Student: The target is an HPt domain-containing protein from Lunatimonas.

Target sequence: MDKPDRHEKIYDLINLEEISGGSNEFIEQMILLFLDQAENTMKGMKQALDTGNIREIRNLAHQLKPSVDNIRVEELGKTIRQVEDLAENRPNSSDLPHQVSLAMEQLAELVGQLKRDFSSLL

Starting minibinder: DLEKKLKELLKKIKEKVKKEGLDPREILKLLLRELWEFMKKEGYLGPEDEDFFFENEEDGTVFFSYEEMSPRQKEVVRLFFKYAKEAFSA

Modelled complex:
């Protein structure tokens, strides 16, 4: 059975490389900033789900979008947009808690990949 | 001219970094905010384009979406970080 560790990477650095002209320092600092945001988002979404704070769910999804887009995480990008749309337009939908849980799961996987790939910074 | 204005901006940013003793993470946050303000003030963002940037209300960190920018906007961003790289390190 094939286990392509690096081929299962769900992000890419094309945008950051283009922005920085290939500067590893810039890319590394952007990743560290994103990791902090991601950890806070996972905690915030869990707390907001537990307390029914739909507005906070919407705010967290909205704030995460540009960061996810910058490192081109396609599936998380779709999920986070669905979370934002449901929170804004269909807050009572049973799909909202499901999509928030999926976003947290996808974000946790992304964080794990980034921590492994950038472990020398941690 | 764009390059001259960016070089002058980055010189001012570098002086602020030295004066305040900012660490690399704080430097990046400052660069992101200064880029946003520069693009607004210099007319690189129209009303519909300001959605490419926004601010985290808790700590004021600015984020942007590079992928959706026009080629002209992307060029400004790349030049800004090129001069930032020249100003702060190899």
């Amino acid at each position: 059975m094939d286990k392509p560790d690096r081929h299962e990477k769900i992000y890419d650095l094309i945008n950051l490389e283009e922005i920085s002209g290939g500067s590893n320092e810039f890319i590394e600092q952007m990743i560290l900033l994103f990791l902090d945001q991601a950890e806070n988002t996972m905690k915030g979404m869990k707390q907001a789900l537990d307390t029914g704070n739909i507005r906070e769910i919407r705010n967290l999804a909205h704030q995460l979008k540009p960061s996810v887009d910058n490192i081109r995480v396609e599936e998380l990008g779709k999920t986070i947009r669905q979370v934002e749309d449901l929170a804004e337009n269909r807050p009572n939908s049973s799909d909202l808690p499901h999509q928030v849980s999926l976003a947290m799961e996808q974000l946790a996987e992304l964080v794990g990949q980034l921590k492994r790939d950038f472990s020398s910074l941690l | 001219d764009l390059e001259k204005k960016l070089k002058e901006l980055l010189k001012k940013i570098k002086e602020k970094v030295k004066k305040e003793g900012l660490d690399p993470r704080e430097i990046l946050k400052l660069l992101l905010r200064e880029l946003w303000e520069f693009m607004k003030k210099e007319g690189y963002l129209g009303p519909e384009d300001e959605d490419f940037f926004f601010e985290n209300e808790e700590d004021g960190t600015v984020f942007f979406s590079y992928e959706e920018m026009s080629p002209r906007q992307k060029e400004v961003v790349r030049l800004f970080f090129k001069y930032a790289k020249e100003a702060f390190s190899a």

Tutor: Every structure and outcome here is a computed prediction, with no experiment behind it.

Student: The first round is P24T, in the binder's second helix, where proline only grazes target Q29. How does it change affinity?

Tutor: Predicted affinity stays about the same. Threonine rests more fully against Q29, but binder T61 loses contact with target L33, so the effects may cancel. The parent sequence, our best so far, keeps proline.

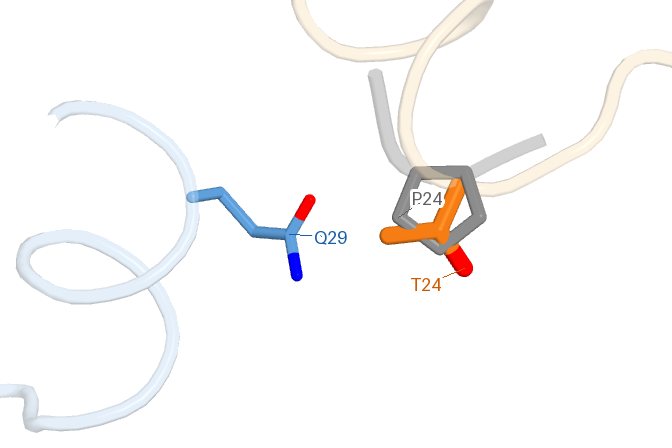
P24T beside target Q29, with the old side chain gray, the new one orange and target residues blue. Only one of the repeated predictions is pictured each time, with dashes for its possible hydrogen bonds; some don't hold up in repeat predictions, and the text doesn't count them.

Student: Binder loop residue Y66 lies against target N15, E18 and I19, and hydrogen-bonds to E18 and, through the backbone, N70. Can Y66N be regarded as beneficial?

Tutor: No, it is predicted to be inconsequential. Asparagine preserves both hydrogen bonds and the contacts with N15 and I19, which may make the ring dispensable. Tyrosine stays.

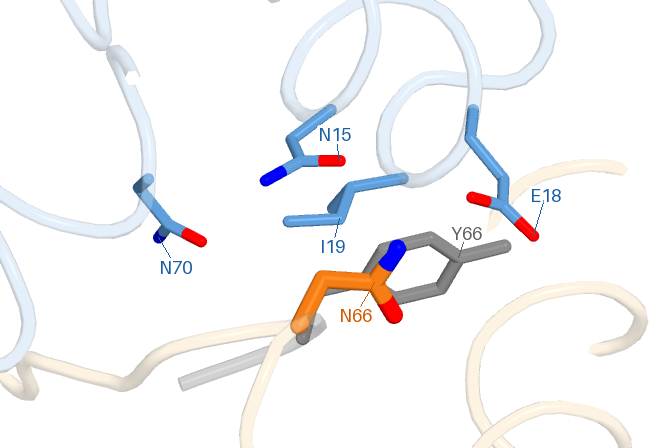
Y66N with target N15, E18, I19 and N70.

Student: E15, in the binder's first helix, has no steady target contact. Is my colleague right that E15A binds more poorly than the parent sequence?

Tutor: No, modelled binding is comparable. Alanine makes no lasting contact either, which likely explains the indifference, and the swap is set aside.

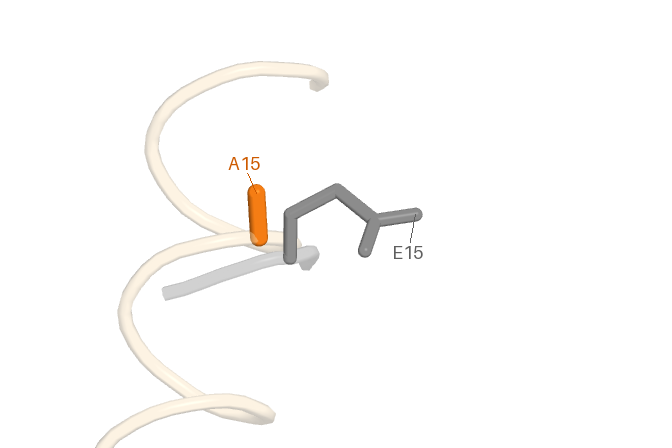
E15A, with no target residue close enough to draw.

Student: Binder loop residue E67 forms a salt bridge with target R72. What does E67Y do to affinity?

Tutor: It is expected to lower it. Tyrosine merely brushes target N15, D69 and N70, apparently too little to repay the lost charge pair. Glutamate stays.

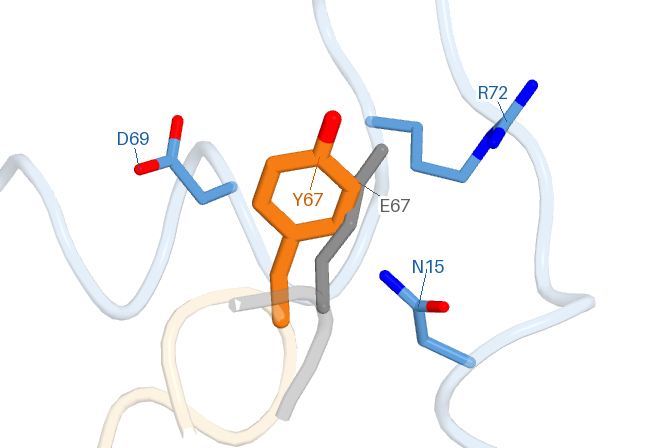
E67Y with target N15, D69 and R72.

Student: L32, in the binder's second helix, just reaches target L33. Can L32Q be considered helpful?

Tutor: Yes, predicted binding improves, and this becomes the parent sequence. Glutamine also only grazes L33, so the benefit may be indirect. Binder L31 now meets target F26, binder N56 hydrogen-bonds to target Q63, and binder F81 trades target F26 for M30.

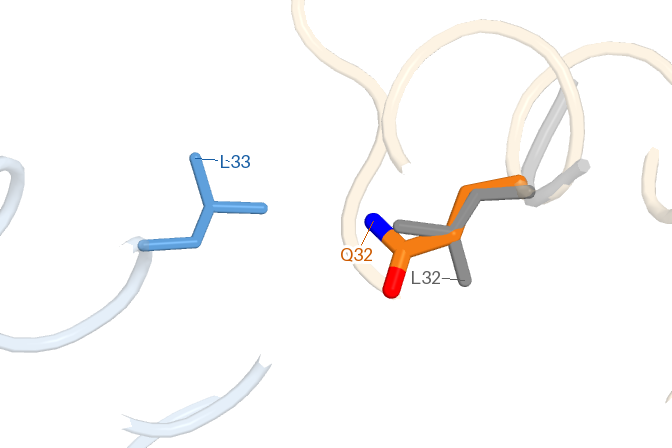
Binder L32Q beside target L33.

Student: In the same helix, L28 sits against target Q29, M30 and L33. My colleague thinks L28S weakens binding. Is that true?

Tutor: Yes, the prediction agrees, so leucine stays. Serine retains only Q29, and binder N56 lets go of target Q63. A small polar side chain probably cannot cover the greasy surface of M30 and L33.

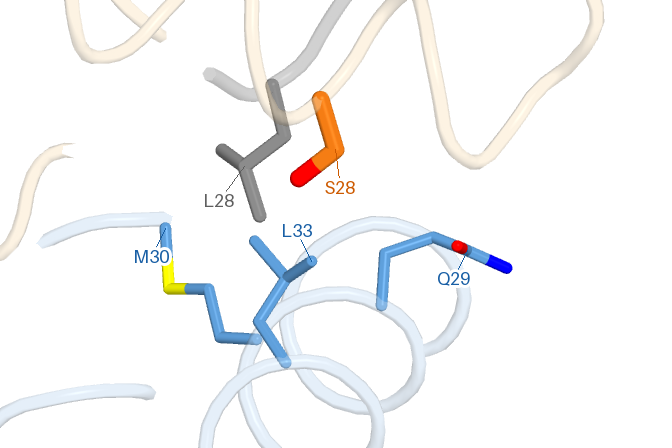
L28S with target Q29, M30 and L33.

Student: F64, on the binder's second strand, touches target I19 and has a backbone hydrogen bond to N70. How does F64I affect affinity?

Tutor: Computed affinity falls sharply, and the swap is dropped. The hydrogen bond survives but the I19 contact disappears. Isoleucine is hydrophobic too, so the ring's reach and shape seem to matter.

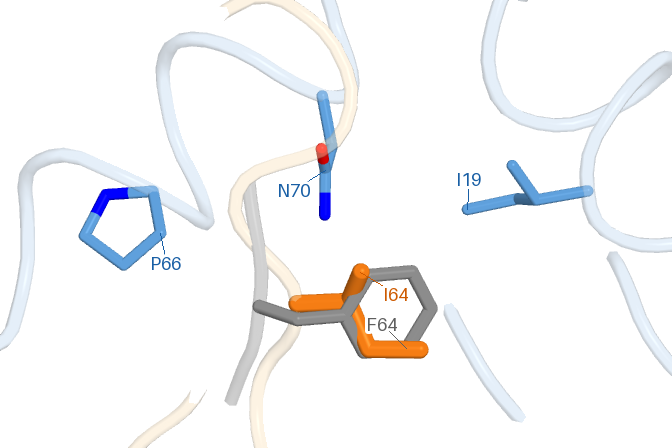
F64I with target I19, P66 and N70.

Student: Binder loop residue F52 has no lasting contact with the target. Does F52L count as beneficial?

Tutor: Yes, modelled binding is stronger, and the swap joins the parent sequence. Leucine has no steady target contact either. Binder E67 gains contact with target D69 and binder F81 regains target F26, while binder N56 and K85 lose target Q63 and F26, respectively. These mixed shifts don't explain the gain.

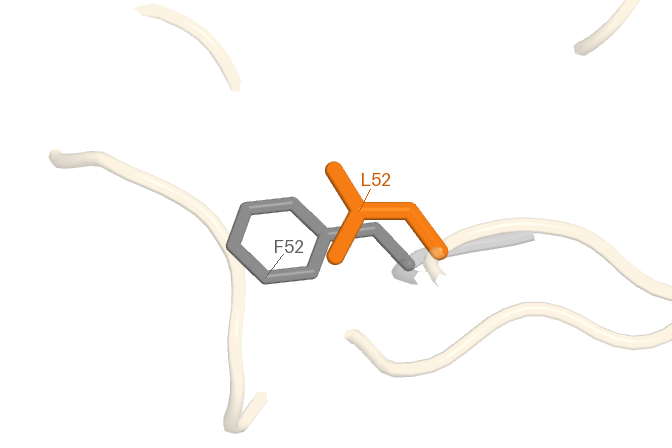
F52L, with no target residue near enough to show.

Student: R25, in the binder's second helix, leans on target L33 and forms a salt bridge with D36. My colleague expects R25M to bind more poorly. What is your opinion?

Tutor: Predicted binding is comparable. Methionine gives up the bridge and lies along target Q29, L32 and L33, while binder K29 loses L33. The added nonpolar contact may offset those losses. Arginine stays.

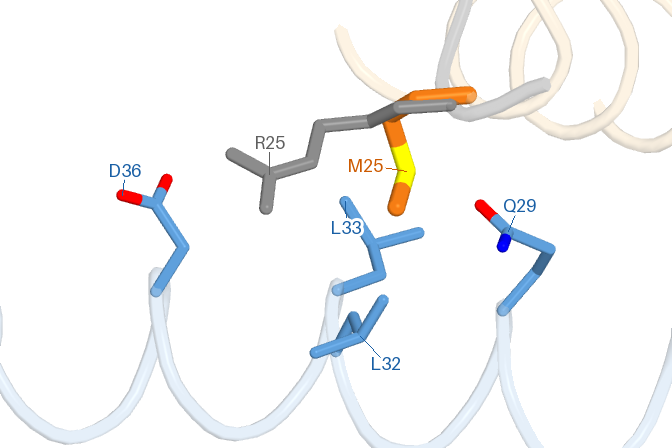
R25M with target Q29, L32, L33 and D36.

Student: F54, on the binder's first strand, now rests on target P66. How does F54V change affinity?

Tutor: It is predicted to raise it, and the swap is carried forward. Valine touches both target Q63 and P66. Its compact, branched side chain generally suits strands and may sit more comfortably against this target helix.

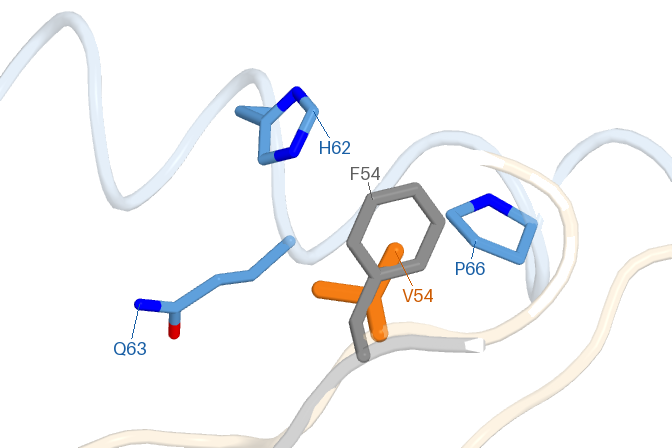
F54V with target H62, Q63 and P66.

Student: Binder R25 still has its contact with target L33 and its bridge to D36. Can R25I be regarded as an improvement?

Tutor: No, computed binding hardly changes, so arginine remains. Isoleucine touches only target Q29. Elsewhere, binder V54 gains target H62, and binder D59 comes near the like-charged target D36. With two uncharged replacements tolerated, this salt bridge looks dispensable.

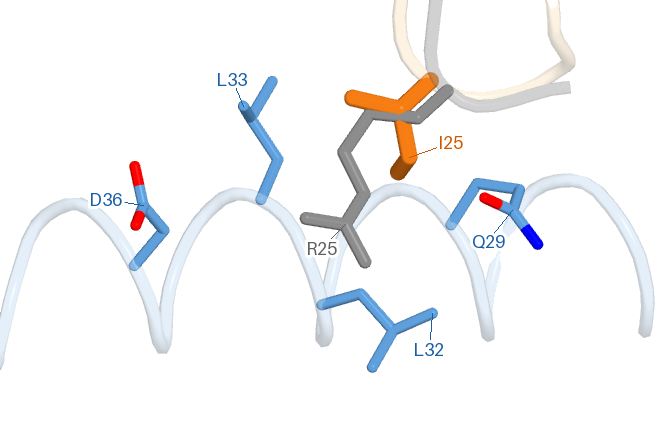
R25I with target Q29, L32, L33 and D36.

Student: F63, on the binder's second strand, nestles against target L33 and Q37. Is F63W a weaker binder than the parent sequence, as my colleague suspects?

Tutor: Yes, it is predicted to be weaker, and phenylalanine stays. Tryptophan keeps both contacts, adds target M30, F34, P66 and S67, and hydrogen-bonds to Q37. However, binder E67 loses its contact with target D69 and its backbone hydrogen bond to N70. The larger ring may unsettle the neighboring loop.

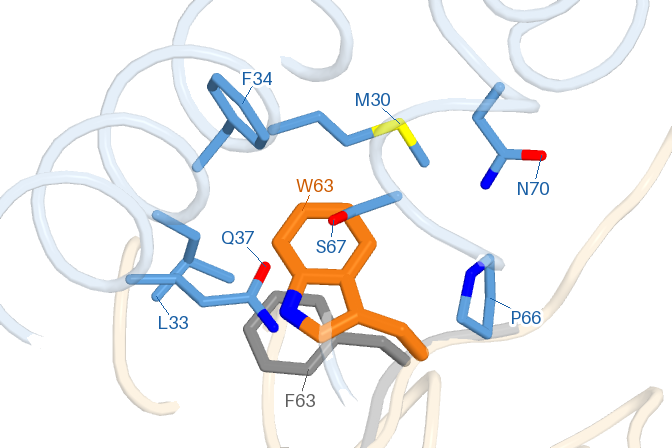
F63W with target M30, L33, F34, Q37, P66, S67 and N70.

Student: Back at binder F64, with its ring on target I19 and its backbone bond to N70, what does F64A do to affinity?

Tutor: Modelled affinity drops, so F64 is retained. Like isoleucine, alanine keeps the hydrogen bond and loses I19, again suggesting that the ring's contact matters. The contacts don't explain why isoleucine costs more.

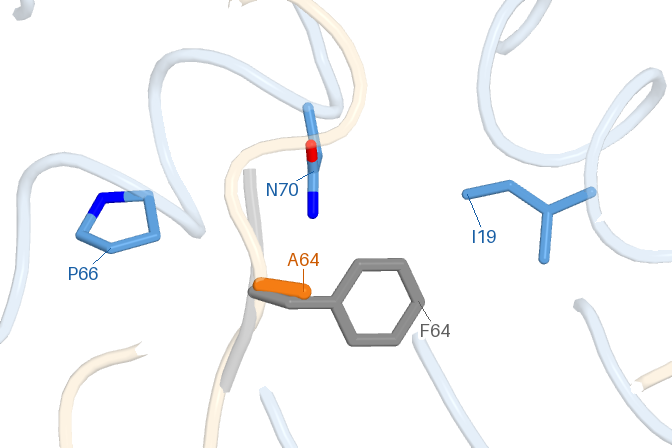
F64A with target I19, P66 and N70.

Student: Binder loop residue E57 sits near another negative charge, target E56. Can E57A be called beneficial?

Tutor: No, it is predicted to make little difference and is not kept. Alanine removes the like-charge pairing and makes a backbone hydrogen bond to target Q63. Perhaps the repulsion is mild to begin with.

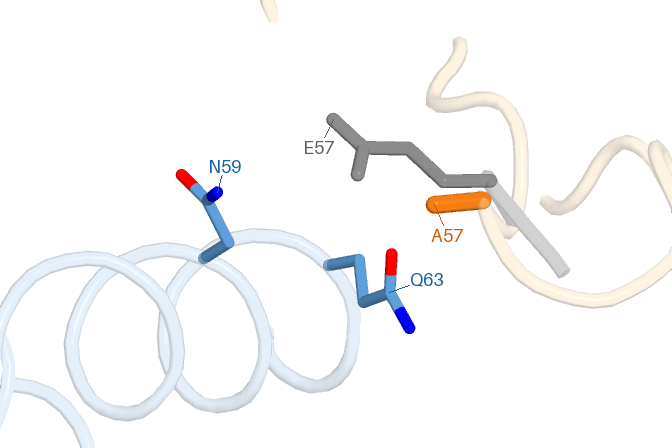
E57A with target N59 and Q63.

Student: E57L replaces that same binder glutamate near target E56. Is my colleague right that it binds more poorly?

Tutor: No, expected binding is similar, and glutamate stays. Leucine makes the backbone bond to target Q63 and also touches N59. Neither replacement helps, which suggests this position contributes little.

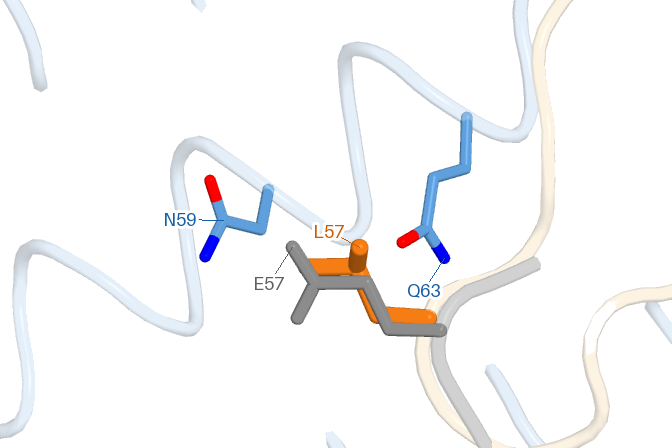
E57L with target N59 and Q63.

Student: Binder loop residue S65 lies against target P66. How does S65G change affinity?

Tutor: Predicted affinity is essentially unchanged, so serine stays. Glycine only skims target P66 and N70. Binder E67 loses its backbone bond to N70, while binder K85 gains a hydrogen bond to the backbone of target G21, possibly an even trade.

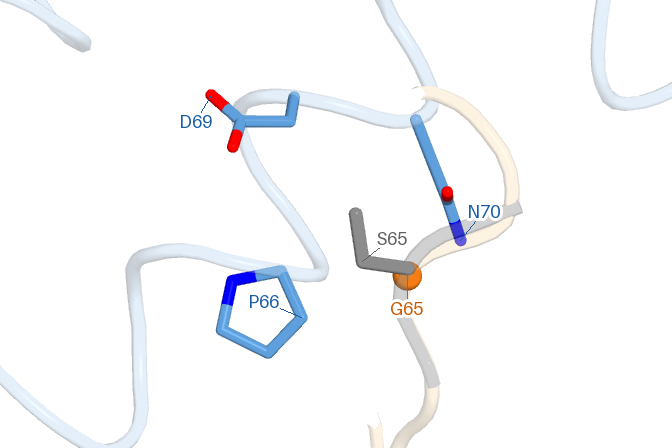
S65G with target P66, D69 and N70.

Student: Which design comes out best overall?

Tutor: The one carrying L32Q, F52L and F54V. It is predicted to bind far better than the start, and its interface is modelled with confidence.

Its sequence: DLEKKLKELLKKIKEKVKKEGLDPREILKLLQRELWEFMKKEGYLGPEDEDLFVENEEDGTVFFSYEEMSPRQKEVVRLFFKYAKEAFSA

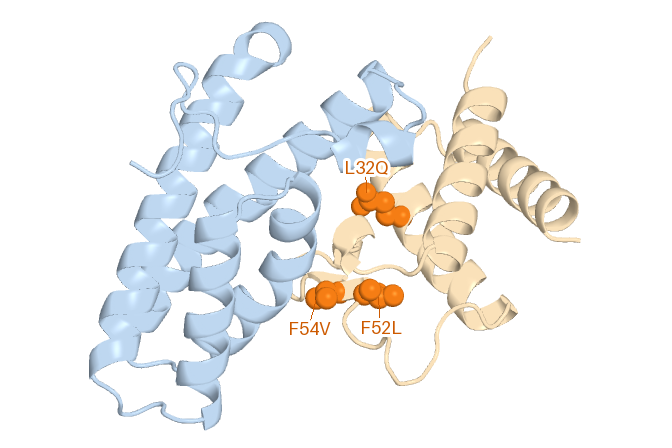
The final complex, with the target pale blue, the binder pale orange and side chains that differ from the start as orange spheres.

Student: So what does this target want from a binder?

Tutor: The predictions favor well-fitted hydrophobic side chains: binder L28 against target M30 and L33, binder F63 against target L33 and Q37, and binder F64 on target I19. They also favor glutamate at binder 67, paired with target R72, and a compact valine at binder 54, against target Q63 and P66. Binder Q32 and L52 are preferred too, apparently for indirect reasons. Binder V77 and F81 also cover target I19, though no round tests them.

Binder positions 15, 24, 25, 57, 65 and 66 tolerate the swaps tried without benefiting. The predictions argue against a small polar residue at 28, a bulkier ring at 63, trading the charge at 67 for tyrosine and, above all, giving up the ring at 64.